A phenylalanine sat in a loop beside the target's β-sheet, offering a partner both a ring to pack against and a backbone to hydrogen-bond with. It belonged to a stress-response A/B barrel domain-containing protein from Bacillales, and facing it was a 91-residue minibinder.

Here was the target: MIQRTVLVKFAETTTEEQLQEVVTRFKALESHLKGIVDLQAGLNFAEKSKEYQVVLMVRFENRAALDAYVENAEHQAVAAYIRENGRVDSIGVDIEI

And here was the starting binder: GRRRLELTVVFAAEKGDTVDAFVVLRVVEGGEESFRIIRVEKPASNYGVLTEEDIERILELFREDDPDFDEEDLRQLRRLLERLRRRMERQ

Predicted structure:
Amino acid sequence: MIQRTVLVKFAETTTEEQLQEVVTRFKALESHLKGIVDLQAGLNFAEKSKEYQVVLMVRFENRAALDAYVENAEHQAVAAYIRENGRVDSIGVDIEI
Amino acid sequence: GRRRLELTVVFAAEKGDTVDAFVVLRVVEGGEESFRIIRVEKPASNYGVLTEEDIERILELFREDDPDFDEEDLRQLRRLLERLRRRMERQ
């Protein structure tokens, strides 16, 4: 099983409504893809260190499911929305669990 | 405790002599979830490593950031950080 964690940073001009829409779109991915064990997404609640505003945590059954997710059109559409709505940076890690 | 905590750490790319470690905490309470991210700047030589000093700093930053964290939450967080530290050392 593989867990991917992604943090996304947005410009100060990106609205809370836009950030929530990102979370909503991330959550919708679970129903469009096979091999996702679970998926959680949300906004960073931290008061002092809000450098990254959005968190995605996805658990995949195996590496093949992760690779299919990377190339999936619905995932690519969410990535495009993020880019179009003020993405400044993203970082992530994949771990075997 | 009344809360369930899940933890991971994400390392950003090295920038000269330093690297940022981002501690990602998922908090589940009463069926609701929330996330907290704390940035810890570290020497690049410590990439992929979680030291005792890092753990103490992470605990202090979360204490400052979330006034609703009680001592039980902090003890649970310390246990998660120690477990993660040991896992990272085995790699």

Every structure and outcome here was computed, with a prediction of the interface, rather than an experiment, deciding each comparison.

The binder laid three strands against the target, and on the third its Phe35 paired backbone to backbone with that phenylalanine, target Phe45. Each variant was compared with the best design up to that point, which I'll call the parent. Mutations always refer to the binder.

The first was Thr8Asn, on strand 1, where the threonine had rested against target Thr5. It ranked better and became the parent. Asn8 hydrogen-bonded to target Gln3 and touched target Met57, so the amide probably reached a polar partner that the shorter hydroxyl could not. Other contacts shifted too, including a new salt bridge from binder Glu33 to target Lys27.

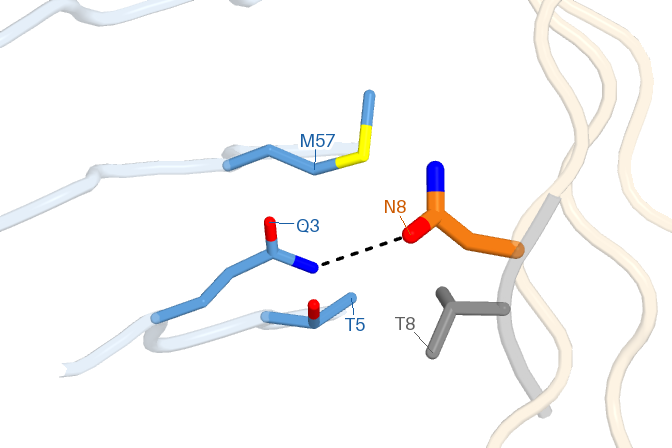
Thr8Asn, with the old side chain in gray, the new one in orange, and target Gln3, Thr5 and Met57 in blue. In every panel, a dashed line is a polar contact in that particular model; some don't hold up in repeat predictions, and the text doesn't count them.

Asp65Ser took us to helix 1. The aspartate had lain against target Ala46 and Lys48, hydrogen-bonding to that loop's backbone at Lys48 and Ser49 and to the Ser49 side chain. Predicted binding was weaker. Serine kept only the Ala46 contact, presumably because a short hydroxyl cannot accept several hydrogen bonds as a carboxylate does.

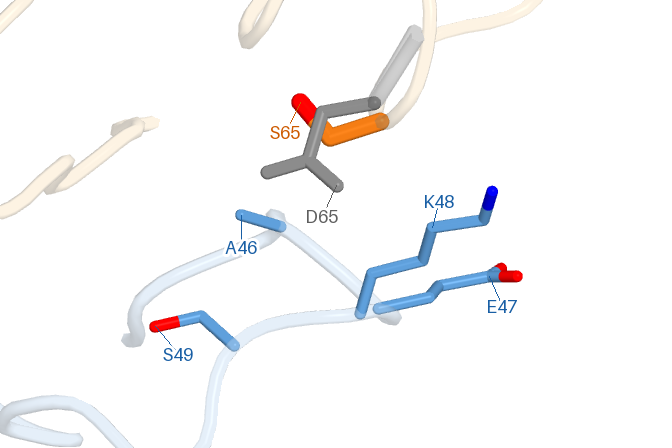
Asp65Ser beside target Ala46, Glu47, Lys48 and Ser49.

Ile37Gln/Asp65Glu lengthened that aspartate and also changed strand 3, where Ile37 had nestled among target Leu7, Asn44, Tyr52 and Val55, with a backbone hydrogen bond to Asn44. The pair ranked far worse, and the binder could not be placed reliably. An amide in a largely hydrophobic pocket was a plausible cause, though the glutamate may have contributed.

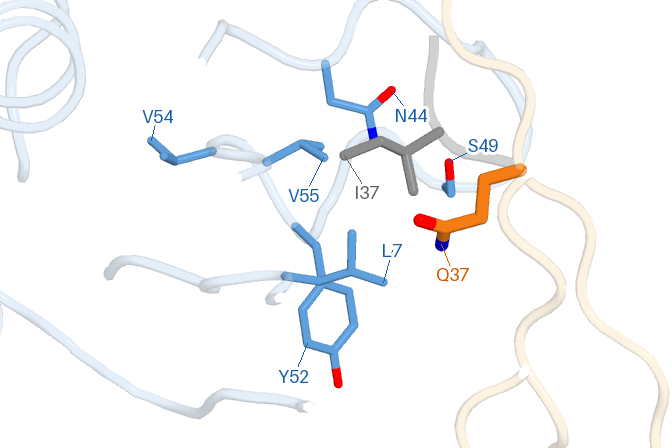
Ile37Gln among target Leu7, Asn44, Tyr52 and Val55.

Asn8Ser/Glu32Lys/Asp65Asn altered the partner of target Gln3, a strand 3 residue with no lasting contact, and the loop-binding aspartate. It came out behind in the prediction. Ser8 bonded to target Thr5 instead, and Asn65 merely touched target Lys48. The bridge to target Lys27 and the backbone bond to target Asn44 also went. Lost polar contacts were the likely cost, but no single mutation could be blamed.

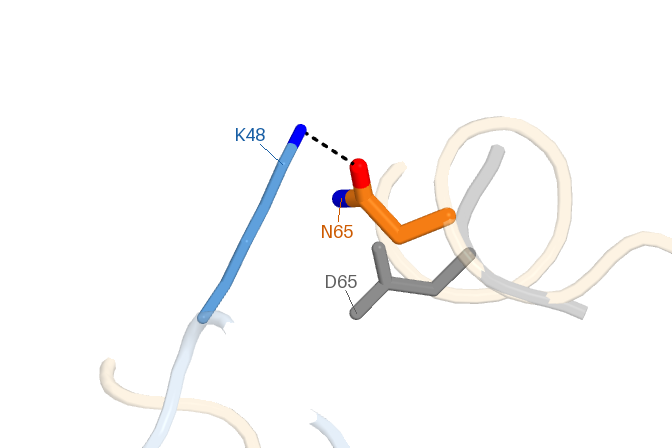
Asp65Asn near target Lys48, with the old binder laid onto the new pose.

Ile37Leu simply moved a methyl branch within the pocket by target Leu7 and Tyr52. The predicted loss was large, leaving no dependable arrangement of the complex. Since the two residues match in size and are similarly hydrophobic, I read this as a matter of shape, perhaps helped by the preference of β-branched residues for strands.

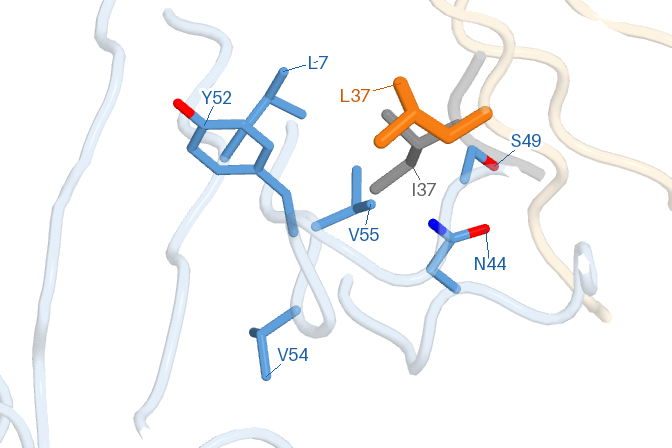
Ile37Leu with target Leu7, Asn44, Tyr52 and Val55.

Asp65Leu put a hydrocarbon where the carboxylate had held target Lys48 and Ser49. It was predicted to be deleterious. Like serine, leucine retained only target Ala46, suggesting that bulk was no substitute for hydrogen bonds.

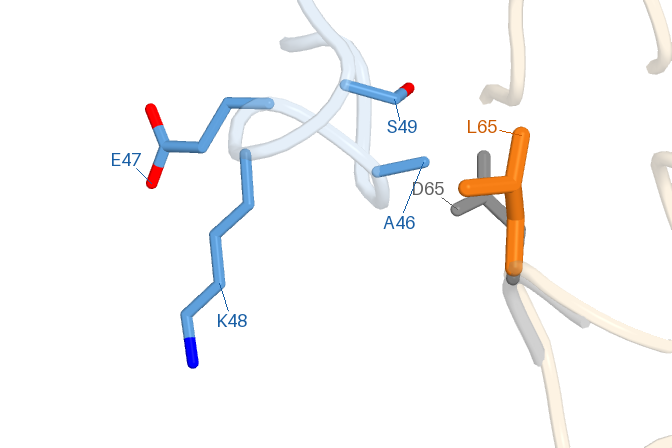
Asp65Leu against the target loop from Ala46 to Ser49.

Glu33Gln neutralized the strand 3 residue that paired with target Lys27. This variant ranked worse. Glutamine turned to the backbone of target Ala41, while other binder residues gained contacts with target Leu7 and Gln40. Apparently these did not repay the lost charge pair.

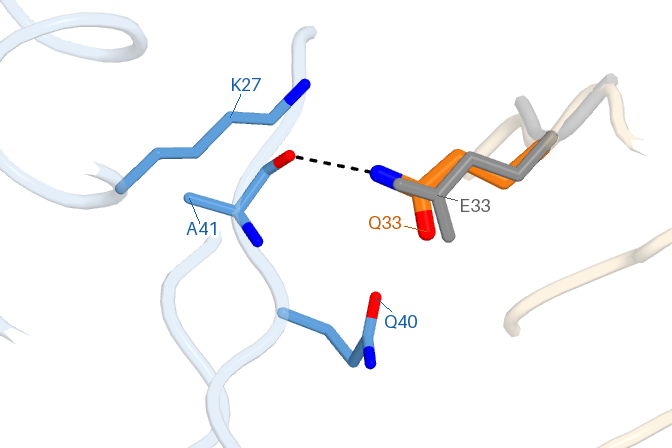
Glu33Gln with target Lys27, Gln40 and Ala41.

Glu33Trp/Phe35Ser/Ile37Lys replaced that salt-bridging glutamate, the pocket isoleucine, and Phe35, which had covered target Ala41, Gly42, Val55 and Met57. Predicted binding was far weaker, with no trustworthy placement. Removing a ring and putting a charge in the pocket could each have been costly, but their effects were not separable.

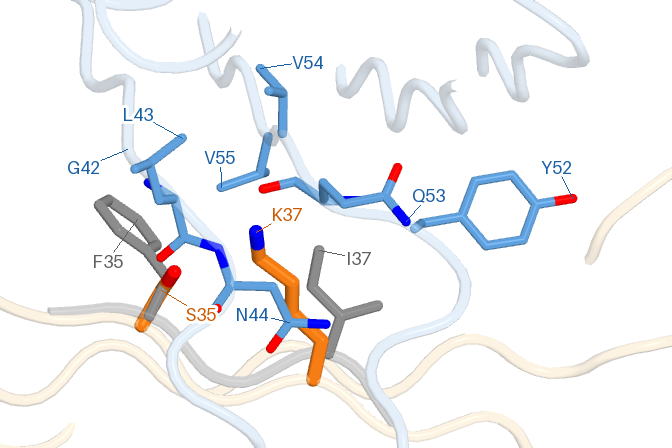
Phe35Ser and Ile37Lys near target Gly42, Asn44, Tyr52 and Val55, with the variant laid onto the earlier design's pose.

Asn8Glu/Phe35His changed the partner of target Gln3 and the ring lying over target Gly42 and Val55. It fell far behind in the prediction, and the binding mode became uncertain. Both old residues had touched target Met57, so that patch may have tolerated added charge and polarity poorly.

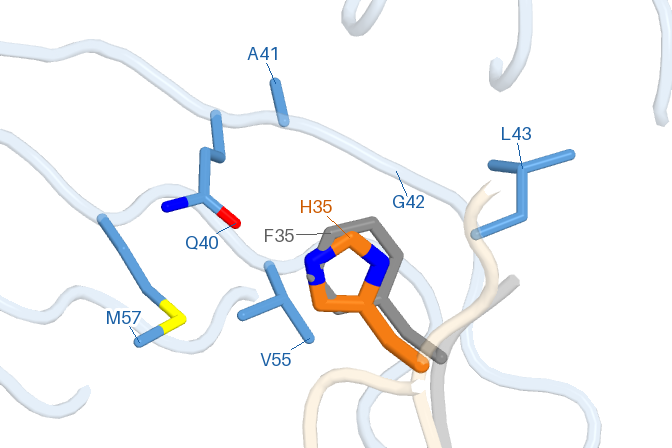
Phe35His beside target Ala41, Gly42, Val55 and Met57.

Val24Ala/Ile37Ala/Arg87Glu trimmed a strand 2 valine touching target Met57, shortened the pocket isoleucine, and reversed a charge on helix 2 that had no stable partner on the target. The result was a large predicted loss. No reliable complex emerged, and reduced hydrophobic packing was my best guess at the cause.

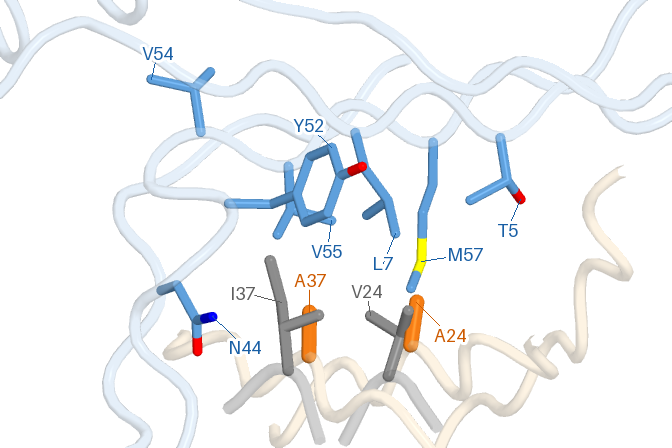
Ile37Ala and Val24Ala with target Leu7, Tyr52, Val55 and Met57.

In Glu6Arg/Ile38Leu/Arg39Lys, the old residues had respectively grazed target Gln40, grazed target Ser49 and formed a salt bridge with target Glu51. The combination was predicted to be neutral and was not kept. On strand 1, Arg6 paired with target Asp38 and bonded to Gln40, but approached the like charge of target Arg59. Lys39 preserved its bridge, while binder Asp65 lost part of its hold on the loop. Gains and costs may have cancelled.

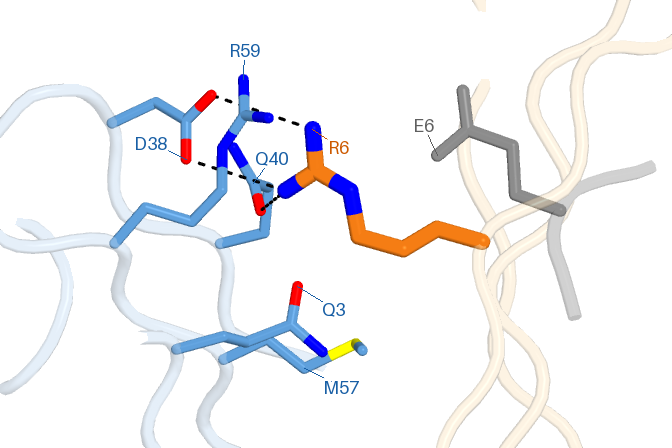
Glu6Arg near target Asp38, Gln40, Met57 and Arg59.

Asn8Thr/Glu33Pro/Ile38Leu changed the partners of target Gln3 and Lys27, plus the strand 3 residue skimming target Ser49. It ranked worse. Leu38 settled against Ser49, but the Gln3 hydrogen bond and Lys27 bridge disappeared. Those losses probably mattered, and proline, lacking a backbone NH, generally suits strands poorly.

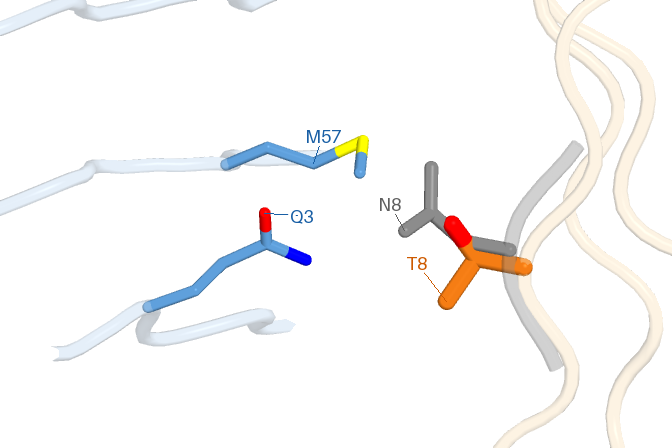
Asn8Thr beside target Gln3 and Met57.

Ala12Asp/Glu32Lys/Arg36Met involved a loop alanine brushing target Ile91, a glutamate without lasting contact, and a strand 3 arginine lying on target Phe45. It came out ahead in the prediction, and all three mutations entered the parent. Asp12 now rested on Ile91, and Met36 spanned target Phe45 and Ala46. Nearby, binder Asp66 met Phe45, while binder Asp65 and Pro67 engaged target Glu47. An uncharged, flexible methionine plausibly suited the aromatic ring, although it was never tested alone.

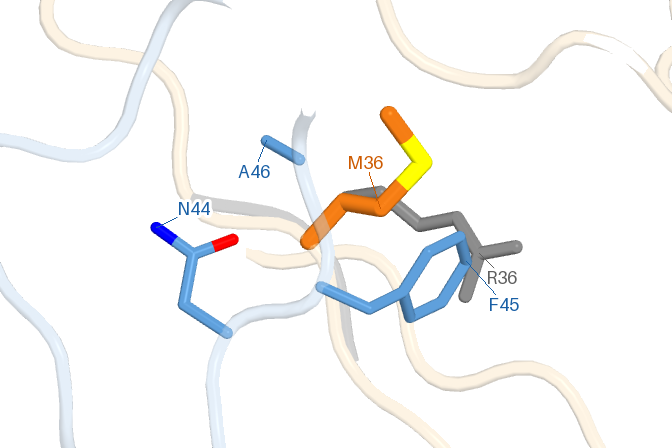
Arg36Met with target Asn44, Phe45 and Ala46.

Phe22Ser/Arg26Tyr/Asp66Phe changed a strand 2 ring that touched target Leu7, Tyr52 and Ile91, an arginine against target Gln40, and the loop aspartate by target Phe45. It ranked far worse, and the binder's position could not be trusted. Stripping the ring from that hydrophobic surface was a likely contributor, though not an isolated one.

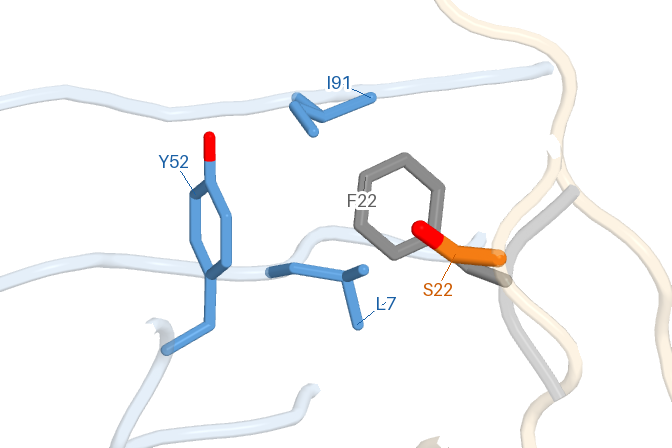
Phe22Ser facing target Leu7, Tyr52 and Ile91.

Leu7Ala shortened the binder's own Leu7, a strand 1 residue with no persistent target contact. Predicted binding was essentially unchanged, and the parent stayed. Alanine made no steady contact either, consistent with a position outside the interface.

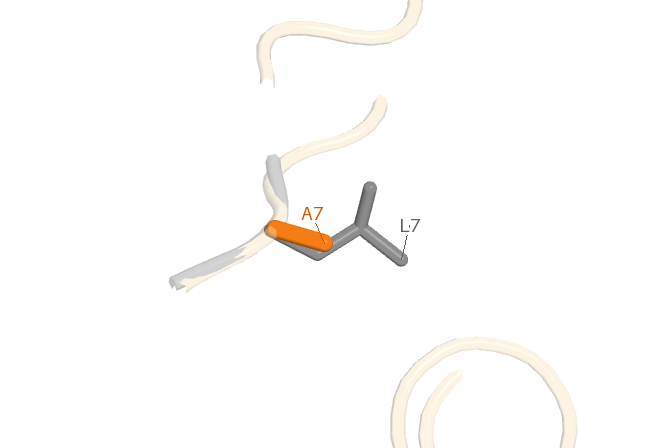
The binder's Leu7Ala, with no target residue close enough to draw.

Tyr47Phe removed a hydroxyl from a binder loop residue that likewise had no regular partner on the target. It ranked about the same and was not carried forward. The ring remained unengaged, and binder Pro67 lost its contact with target Glu47 at no evident cost.

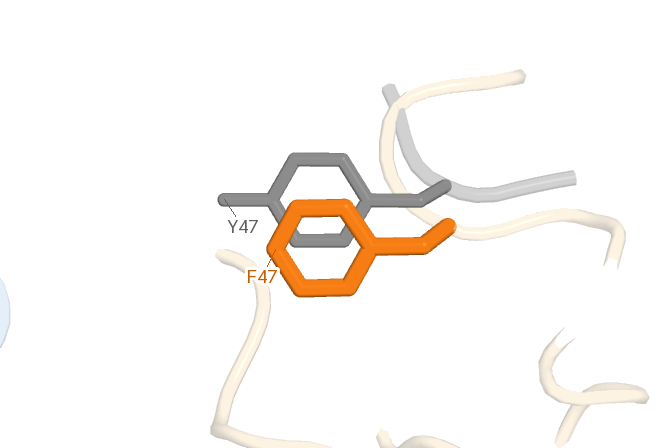
Tyr47Phe, with no target residue near enough to show.

Ile37Ala/Glu64Arg/Asp66Phe changed the pocket isoleucine, a helix 1 glutamate skirting target Glu47 and Lys48, and the aspartate on target Phe45. This was a predicted loss. Ala37 kept target Leu7 and made backbone bonds to target Asn44 and Ser49, but no longer reached Tyr52. Neither Arg64 nor Phe66 held a contact, and binder Asn8 switched from target Gln3 to Thr5. An underfilled pocket may have contributed, although here alanine still allowed the binder to dock.

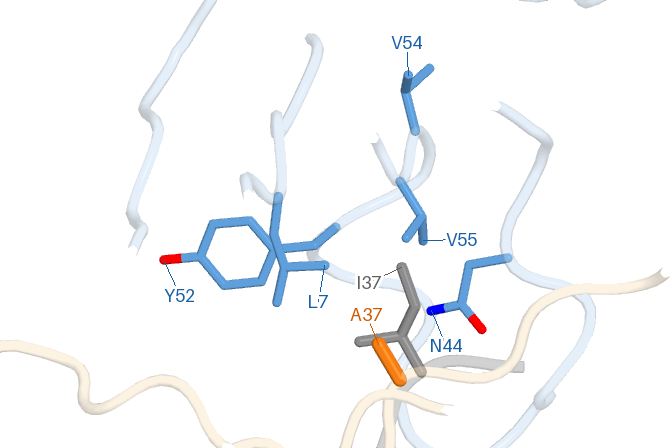
Ile37Ala amid target Leu7, Asn44, Tyr52 and Val55.

Ile37Met placed an unbranched chain where isoleucine had touched target Leu7, Asn44 and Tyr52. Predicted binding was much weaker. Yet methionine kept all those neighbours and added target Val55, so the local contacts did not explain the drop. Farther off, the bridge to target Lys27 and a bond to the target Glu47 backbone vanished, hinting that a different shape here unsettled the wider fit.

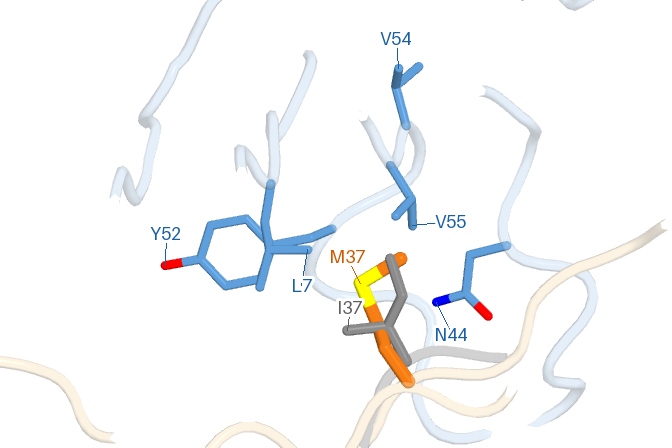
Ile37Met surrounded by target Leu7, Asn44, Tyr52 and Val55.

Ile38Leu/Asn46Glu changed the residue grazing target Ser49 and a loop asparagine with no sustained contact. The pair was predicted to be beneficial and became the parent. Leu38 still only skimmed Ser49 and Glu46 found no steady partner, so the contacts offered no explanation. Leu38 had also appeared in neutral and losing combinations, and neither mutation could be credited alone.

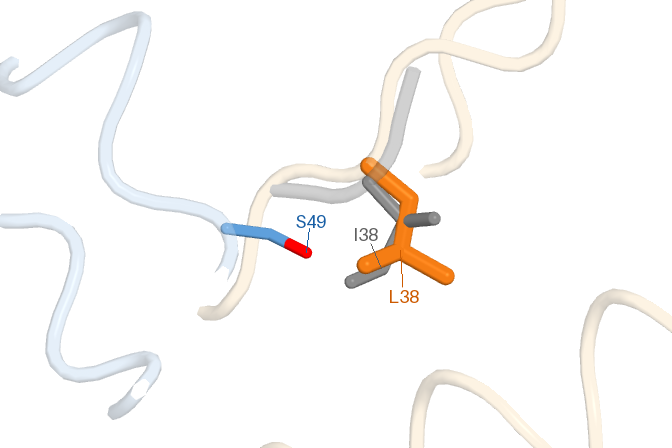
Ile38Leu next to target Ser49.

That variant was the best overall. Carrying Thr8Asn/Ala12Asp/Glu32Lys/Arg36Met/Ile38Leu/Asn46Glu, it ranked far better than the start and had a confidently predicted interface.

Its sequence was: GRRRLELNVVFDAEKGDTVDAFVVLRVVEGGKESFMILRVEKPASEYGVLTEEDIERILELFREDDPDFDEEDLRQLRRLLERLRRRMERQ

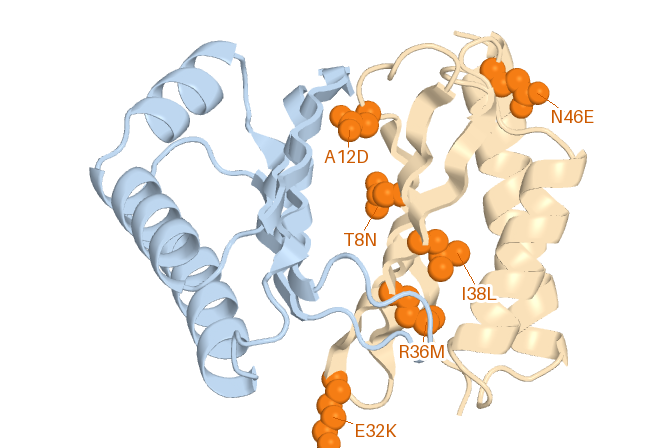
The final complex, with the target in pale blue, the binder in pale orange, and side chains that differ from the start as orange spheres.

So what did this target want from a binder? The predictions favored a closely fitted hydrophobic centre, above all isoleucine at binder position 37, against target Leu7, Tyr52 and Val55. They also favored keeping binder Phe22 and Phe35, though those were changed only in combinations, with strand 3 bonded through its backbone to target Asn44 and Phe45.

Around that centre they favored specific polar side chains on the binder: asparagine at 8 for target Gln3, glutamate at 33 for target Lys27, and aspartate at 65 for the target loop from Glu47 to Ser49. Methionine at 36, over target Phe45, belonged to a winning combination, while binder positions 7 and 47 tolerated the changes tried. What the predictions argued against was shrinking the central side chains or making them polar, removing the carboxylates at 33 and 65, and treating leucine or methionine as a stand-in for isoleucine at 37.